# Editing a nanobody against a bacterial glutathione S-transferase

The target, a bacterial glutathione S-transferase: MKLYYAPGACSLADQIALFEAGMTFESVRVDIHTKRTASGGDFREINPKGYVPALVLDDGEIITENIAVLDWIAEQYPPLRPGGPLGRTRLIEMLAFVSTEIHHAYKPLWHGGGELEKQKARERVSDLLRFAAGQMQGDFLFGDRISSADCYLFVMLRWTGRFDIVVPETMERFYRRMEALPSVQAALAIEGLAQAA

The starting nanobody: EVQLVESGGGLVQTGGSLRLSCTASGSITDFIFMGWYRQVPGTQYELVAGIIDDGTKFYEDSVKGRFTISRDNAKNTLYLQMNSLKPEDTGMYYCAGYHKKIGKTSWGQGTQVTVSS

Backbone model:
């Protein structure tokens, strides 16, 4: 099984979730600008959309879109989703919120909007993180155990430091809690993002 | 599966030193990440110091310059040298890491460090 990723992109969430699930996989780096893989191939032969993540399963099937990959991982390892008859649906609901609202709100910050547009984006992300803080059911989004939605939210929180975004205290505590996990530290190390002393 | 066993905790006065050891039942070079964690009862685990497989080390801000993480691959042992200890360093200290071949986190049982004023 292969995960195609770019360092610090939303694919970091899948790196963390796969480690938490105890799944065996290879991480293959993609340059998001040139679309070249670490082996020199054209990543668009794997995912014609040219986006990370792409998860290539052992049978050769390819899953794209971060929501779909994170849902699939939680189906392989149910502790990564909330329990109960709506567990998967609640996971997908939160994944969709993180993707379509929080991640999407970052676009002017990544893609060169004007300064007013960037400031509105910072405020929008901050507001959405306050909403997410109000939805937390415990130490994690759904209670006392990490979910694959927590992995995606963690990456969205990592981006706040790059763009000087105001983060609510509940989300700062959540970020530090996630960062302390050995699986998260391992994922950061694999992507070359571990901070030196 | 790999077991981690901590030792070297104890009671020490402010300004004192302790050296913690974490011995693995297998090769520690199979860990992508290993770290020392501490917990005061009623609080979250705090990552105190970590080391990744390429030897890069990192420390929590409050221990920088006082604590040193190191490893001996031949002995399969991770160390934490703790100098200039403060009462705030009191807690249960755990060794933990992520094993790349097993694909799981391993935790030790902990060793108590108590720093008296």
């Amino acid at each position: 099984m292969k995960l195609y990723y770019a360092p610090g992109a939303c694919s970091l969430a899948d790196q963390i979730a796969l480690f938490e699930a105890g799944m065996t996989f290879e991480s293959v780096r993609v340059d998001i600008h040139t679309k070249r893989t670490a082996s020199g191939g054209d990543f668009r032969e794997i995912n014609p959309k040219g986006y990370v993540p792409a998860l290539v399963l052992d049978d050769g099937e390819i899953i794209t879109e971060n929501i779909a990959v994170l849902d699939w991982i939680a189906e392989q390892y149910p502790p990564l989703r909330p329990g109960g008859p709506l567990g998967r649906t609640r996971l997908i609901e939160m994944l969709a919120f993180v993707s379509t609202e929080i991640h999407h709100a970052y676009k002017p910050l990544w893609h060169g909007g004007g300064e007013l547009e960037k400031q509105k984006a910072r405020e929008r992300v901050s507001d959405l993180l306050r909403f997410a803080a109000g939805q937390m059911q415990g130490d994690f989004l759904f209670g006392d155990r990490i979910s694959s939605a927590d992995c995606y939210l963690f990456v969205m929180l990592r981006w706040t430091g790059r763009f000087d975004i105001v983060v609510p205290e509940t989300m700062e505590r959540f970020y530090r809690r996630m960062e302390a996990l050995p699986s998260v530290q391992a994922a950061l190390a694999i992507e070359g993002l571990a901070q030196a002393a | 599966e790999v077991q981690l066993v901590e030792s070297g905790g104890g009671l020490v006065q402010t300004g004192g030193s302790l050296r913690l050891s974490c011995t693995a039942s297998g090769s520690i070079t199979d860990f992508i990440f290993m770290g020392w964690y501490r917990q005061v009862p009623g609080t979250q685990y705090e990552l105190v110091a970590g080391i990744i497989d390429d030897g890069t080390k990192f420390y929590e801000d409050s221990v920088k310059g006082r604590f040193t993480i190191s490893r001996d691959n031949a002995k399969n042992t991770l160390y934490l040298q703790m100098n200039s200890l403060k009462p705030e360093d009191t807690g249960m200290y755990y060794c933990a890491g992520y094993h790349k071949k097993i694909g799981k986190t391993s935790w030790g049982q902990g060793t108590q460090v108590t720093v008296s004023s």

The site centres on a mostly helical, largely nonpolar stretch of the target, including Ala180, Pro182, Gln185, Ala186 and Ala189, with Phe19 alongside. The nanobody covers it with all three CDR loops and the framework residues Tyr37, Gln44, Leu47 and Trp107, while CDR2 also reaches the target's tail at Ala196 and Ala197.

Numbering runs sequentially along each chain, not by an antibody scheme. All structures and binding outcomes here are computed, and none has been checked by experiment.

## 1. What does isoleucine do in place of Gly103?

Predicted binding is far weaker. In CDR3, Gly103 only grazes the target's Phe19 and Gly22, and with isoleucine the nanobody cannot be reliably placed. A branch so near the backbone may fit poorly here.

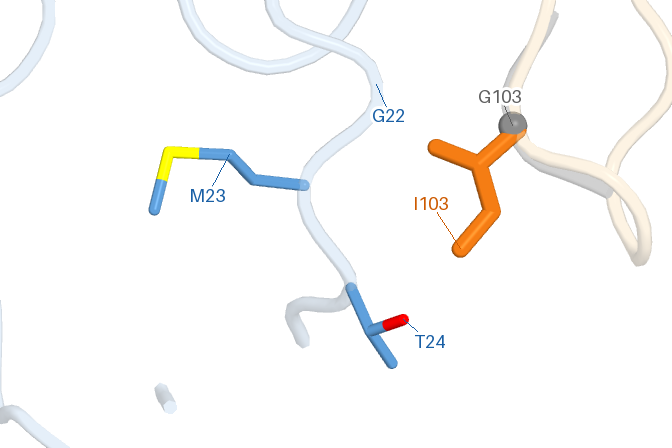
Isoleucine (new, orange) in place of Gly103 (old, gray), with target Gly22, Met23 and Thr24 (blue). Each close-up shows one of several predicted models, with close polar atoms joined by dashes; some don't hold up in repeat predictions, and the text doesn't count them.

## 2. How about tryptophan in place of both Tyr59 and Tyr98?

The pair is far inferior by the score. Trp59 scarcely reaches the target's Ala197, where Tyr59 rested. Trp98 loses tyrosine's hydrogen bond to the backbone of target Phe19 and its contact with Pro182. Either edit could be responsible.

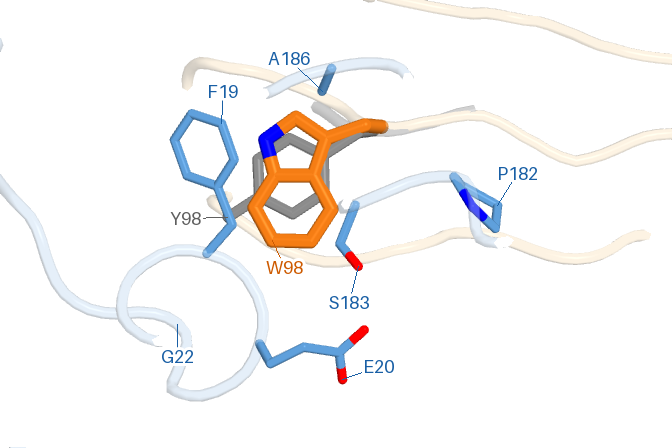
Tryptophan in place of Tyr98, with target Phe19, Pro182, Ser183 and Ala186.

## 3. What happens with arginine in place of Gly97?

This variant is predicted to bind far more weakly. Gly97, in CDR3, just brushes the target's Pro182, and arginine leaves no trustworthy model of the complex. There may be no room for a long, charged side chain.

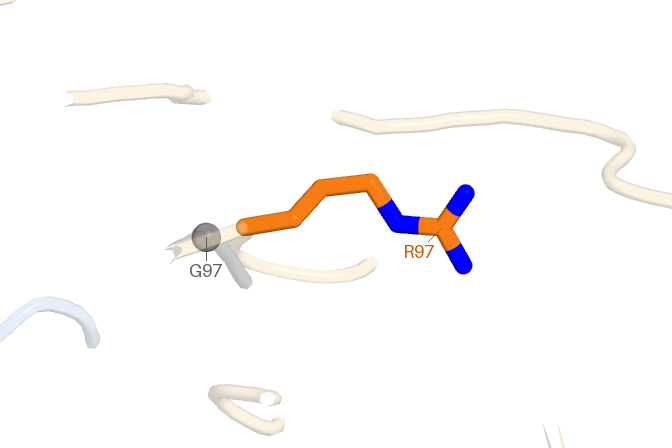
Arginine in place of Gly97, laid onto the earlier design's pose.

## 4. What about threonine in place of Lys57 and arginine in place of Gly103?

Together they make predicted binding much weaker. Before, Lys57 in CDR2 shares a backbone hydrogen bond with the target's Ala197, and Gly103 skims its Phe19 and Gly22. Afterwards the pose is uncertain, so contacts cannot apportion blame.

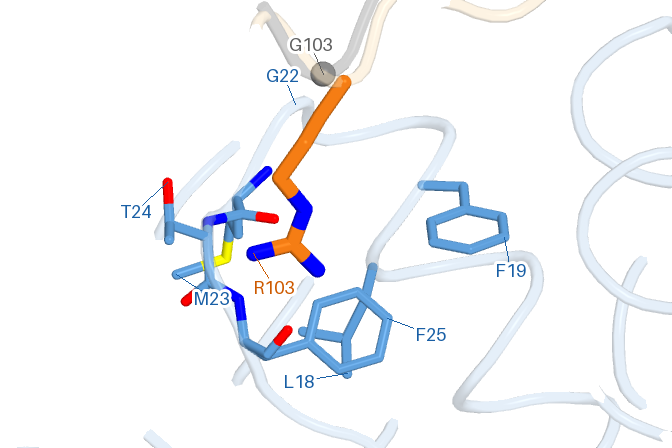
Arginine in place of Gly103, laid onto the earlier pose, with target Phe19, Gly22, Met23 and Thr24.

## 5. How does tyrosine fare in place of Ile52?

By the score, it is far inferior. Ile52 in CDR2 lies against the target's small Ala189, whereas the variant finds no dependable pose. The ring is perhaps too bulky for so close an approach.

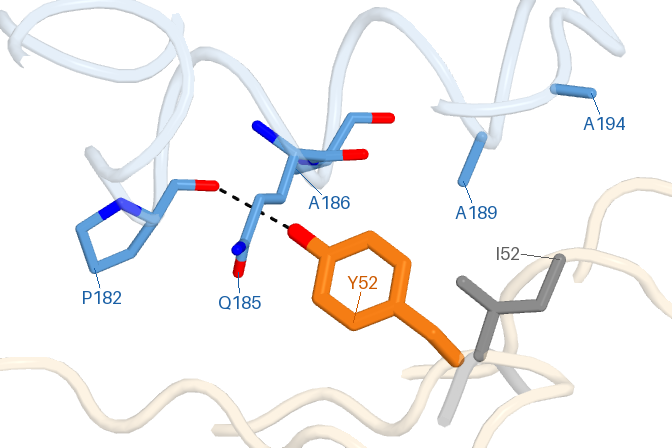
Tyrosine in place of Ile52, with target Gln185, Ala189 and Ala194.

## 6. What comes of threonine in place of Ile102 and glutamine in place of Gly103?

The variant is predicted to bind more tightly and becomes the working design. Where glycine hardly made contact, Gln103 lies against the target's Gly22 and Thr24, hydrogen bonding to Thr24 and the Met23 backbone. Meanwhile, binder Thr56, Lys57 and Tyr59 release the target's tail.

A flexible amide suits a loop's exposed polar groups, and position 102 has no steady contact either way. Glutamine is thus the likelier cause, though the trial does not isolate it.

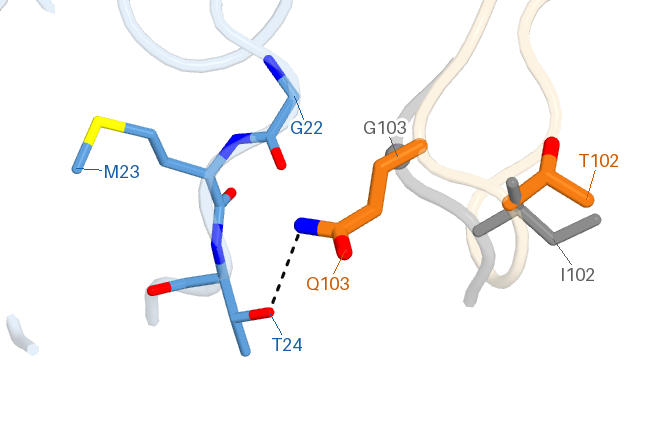
Glutamine in place of Gly103 and threonine in place of Ile102, with target Gly22, Met23 and Thr24.

## 7. What does tyrosine do in place of Phe58?

Predicted binding is weaker. Phe58 in CDR2 touches the target's Gln185 and Ala196; tyrosine meets Gln195 instead, and binder Gln44 stops packing against target Arg177. The added hydroxyl may shift how the nanobody sits.

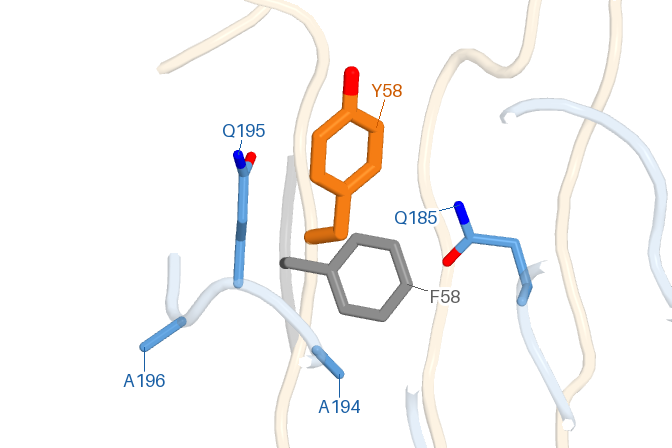
Tyrosine in place of Phe58, with target Gln185, Gln195 and Ala196.

## 8. How about asparagine in place of Tyr98?

It is predicted to bind much more weakly. Tyr98 in CDR3 spans the target's Phe19, Pro182, Ser183 and Ala186, and with asparagine no reliable pose emerges. A short polar group probably cannot cover that surface.

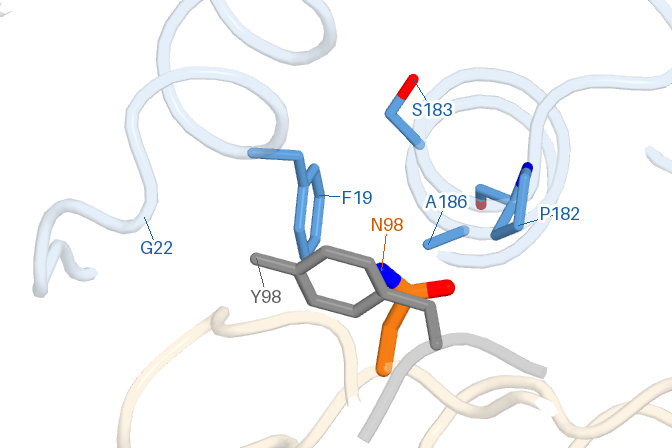
Asparagine in place of Tyr98, with target Phe19, Pro182, Ser183 and Ala186.

## 9. And phenylalanine in place of Tyr98?

Predicted binding is about the same, and tyrosine stays. Phenylalanine keeps the ring's packing but lacks the hydrogen bond to target Phe19. Binder Gln103 also trades its bonds to target Met23 and Thr24 for contact with Phe19. The ring appears to matter more than its hydroxyl.

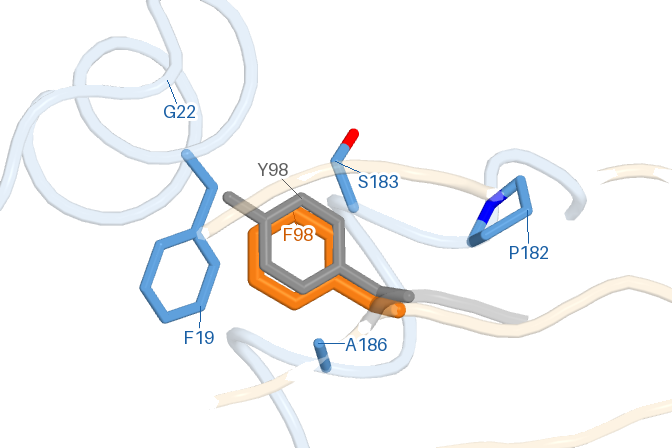
Phenylalanine in place of Tyr98, with target Phe19, Pro182, Ser183 and Ala186.

## 10. What does arginine in place of Gly97 do in the current working design?

It is again far inferior by the score. Glycine's faint contact with target Pro182 gives way to an unsettled complex, suggesting that the edits further along CDR3 have made no room here.

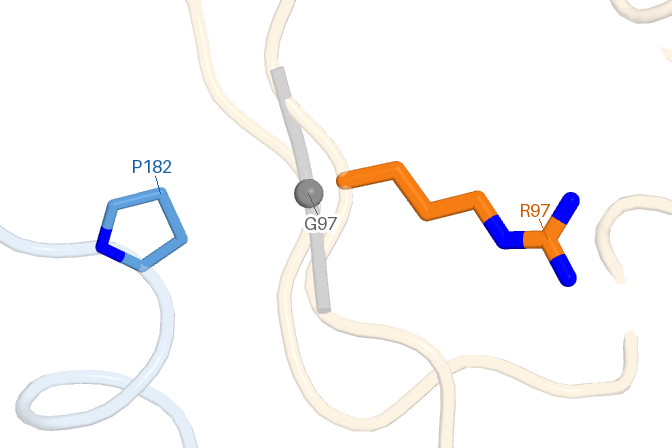
Arginine in place of Gly97, laid onto the earlier pose, with target Pro182.

## 11. How does valine fare in place of Phe58?

The score hardly moves, so Phe58 remains. Valine exchanges the target's Gln185 and Ala196 for Gln195, just as tyrosine did, so those contacts do not explain the differing outcomes. Being nonpolar may count for more than size here.

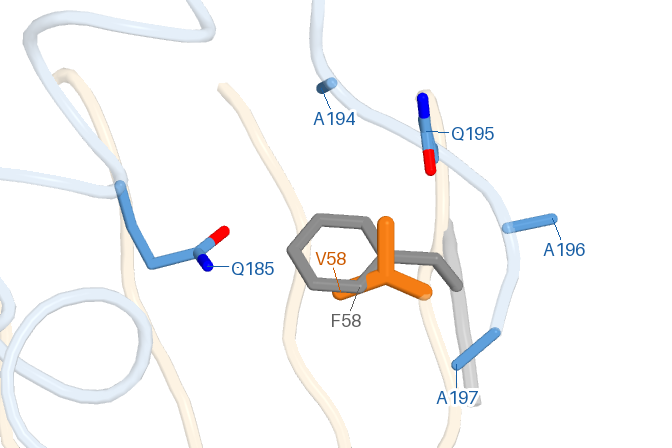
Valine in place of Phe58, with target Gln185, Gln195 and Ala196.

## 12. What happens with tyrosine in place of Gln103?

The nanobody is predicted to bind more weakly. Glutamine's hydrogen bonds to target Met23 and Thr24 disappear, and in a different pose Tyr103 bonds backbone to backbone with target Ser27. A rigid ring seems unable to stand in for the amide.

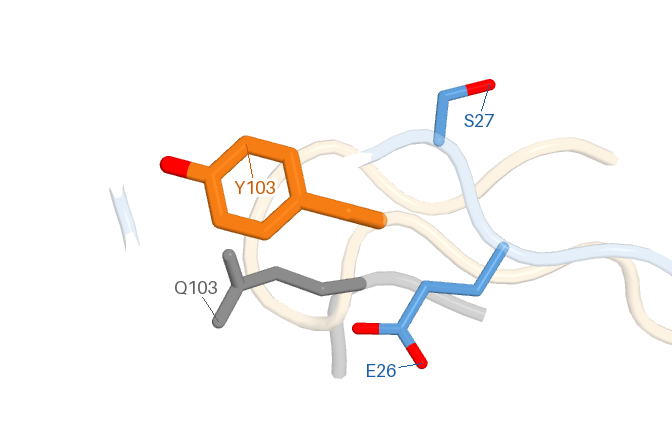
Tyrosine in place of Gln103, with the old binder laid onto the new pose beside target Glu26 and Ser27.

## 13. What about isoleucine in place of Lys101?

Predicted binding is stronger, and the edit joins the working design. Neither residue touches the target consistently, so contacts offer no explanation. Removing a charge or altering the shape of CDR3 might help indirectly.

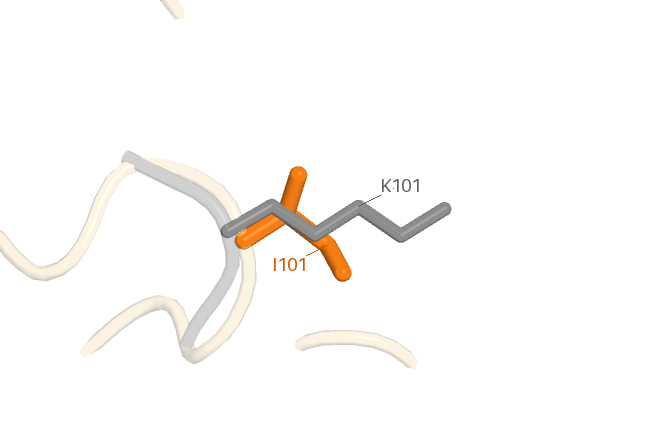
Isoleucine in place of Lys101, with no target residue near enough to draw.

## 14. What does threonine do in place of Tyr98?

It makes predicted binding far weaker. Without the ring lying across the target's Phe19 and Pro182, the complex cannot be modelled with confidence. Like asparagine, threonine is probably too small and polar.

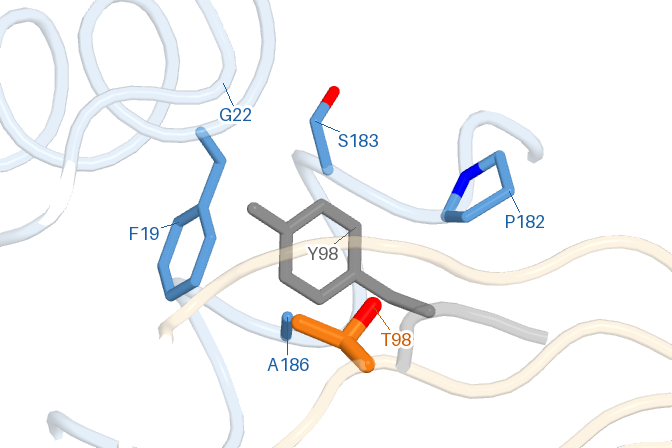
Threonine in place of Tyr98, with target Phe19, Pro182, Ser183 and Ala186.

## 15. How about leucine in place of Phe33?

Leucine is far inferior by the score. Phe33 in CDR1 rests on the target's Pro182 and Gln185, and the variant has no convincing pose. Leucine is hydrophobic too, so the ring's breadth and flatness may be what counts.

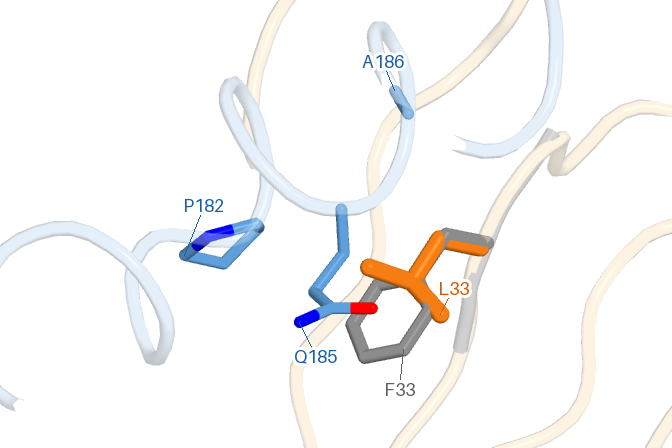
Leucine in place of Phe33, laid onto the earlier pose, with target Pro182, Gln185 and Ala186.

## 16. What comes of serine in place of Thr105?

Serine is superior by the score and is carried forward. Both residues at this CDR3 position touch the target's Pro182, but binder Gln44 now gains a hydrogen bond to the backbone of target Arg173. Dropping a methyl group may let the framework settle closer.

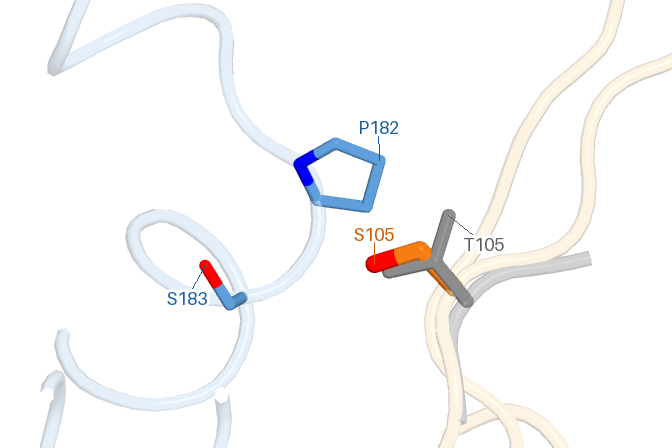
Serine in place of Thr105, with target Pro182 and Ser183.

## 17. What about valine in place of Ile28 and threonine in place of Lys57?

Predicted binding is essentially unchanged, and neither edit is kept. Position 28 in CDR1 has no steady contact before or after. Thr57 recovers the backbone hydrogen bond to target Ala197 that Lys57 had lost. Its tolerance here hints that arginine was the trouble in trial 4, although the background differs.

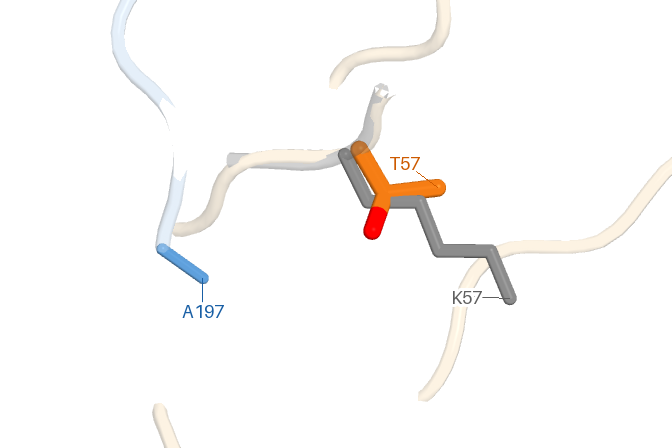
Threonine in place of Lys57, with target Ala197.

## 18. How does methionine fare in place of Thr56?

It is about level by the score, and the working design stands. Thr56 in CDR2 has no lasting contact by now, while methionine reaches the target's Ala194, Gln195 and Ala196. That tail may be too mobile to reward extra packing.

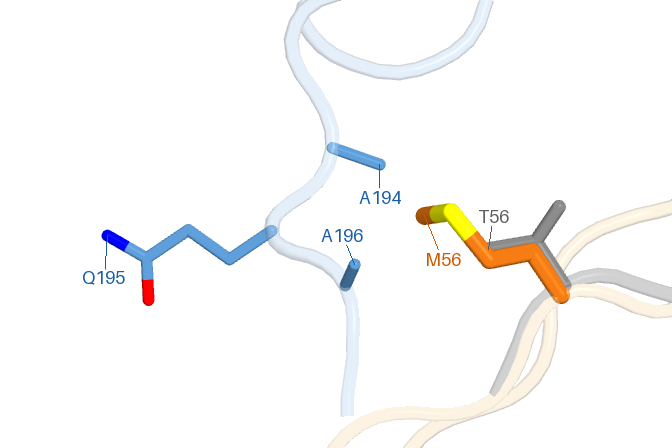
Methionine in place of Thr56, with target Ala194, Gln195 and Ala196.

## The resulting design

The best design carries Ile101, Thr102, Gln103 and Ser105, all in CDR3. It is predicted to bind far more tightly than the start, with a confidently modelled interface.

Its sequence: EVQLVESGGGLVQTGGSLRLSCTASGSITDFIFMGWYRQVPGTQYELVAGIIDDGTKFYEDSVKGRFTISRDNAKNTLYLQMNSLKPEDTGMYYCAGYHKITQKSSWGQGTQVTVSS

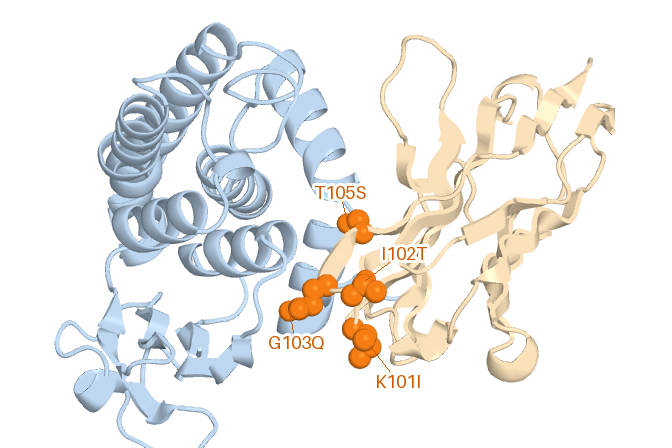
The final complex, with the target pale blue, the binder pale orange and the changed side chains as orange spheres.

## What this target wants

The predictions favor close, mostly nonpolar packing over the target's Phe19 and its Ala180 to Ile190 stretch. On the binder, that means phenylalanine at 33, tyrosine or phenylalanine at 98, isoleucine over tyrosine at 52, and a nonpolar residue at 58. Binder Ile32, Tyr37, Leu47 and Trp107 complete this surface, and Gln44 hydrogen bonds to target Arg173 and Arg177, though none of these is varied.

Near the target's Pro182, the models prefer small binder residues: glycine at 97 and serine at 105. They also favor glutamine at 103, tested with Thr102, facing the target's Gly22 to Thr24 loop, and isoleucine over lysine at 101 for reasons that remain unclear.

Extra contact with the target's tail brings no evident predicted gain. The predictions argue against small polar residues at binder position 98, leucine at 33, arginine at 97, isoleucine and probably arginine at 103, and tyrosine at 52, 58 or 103.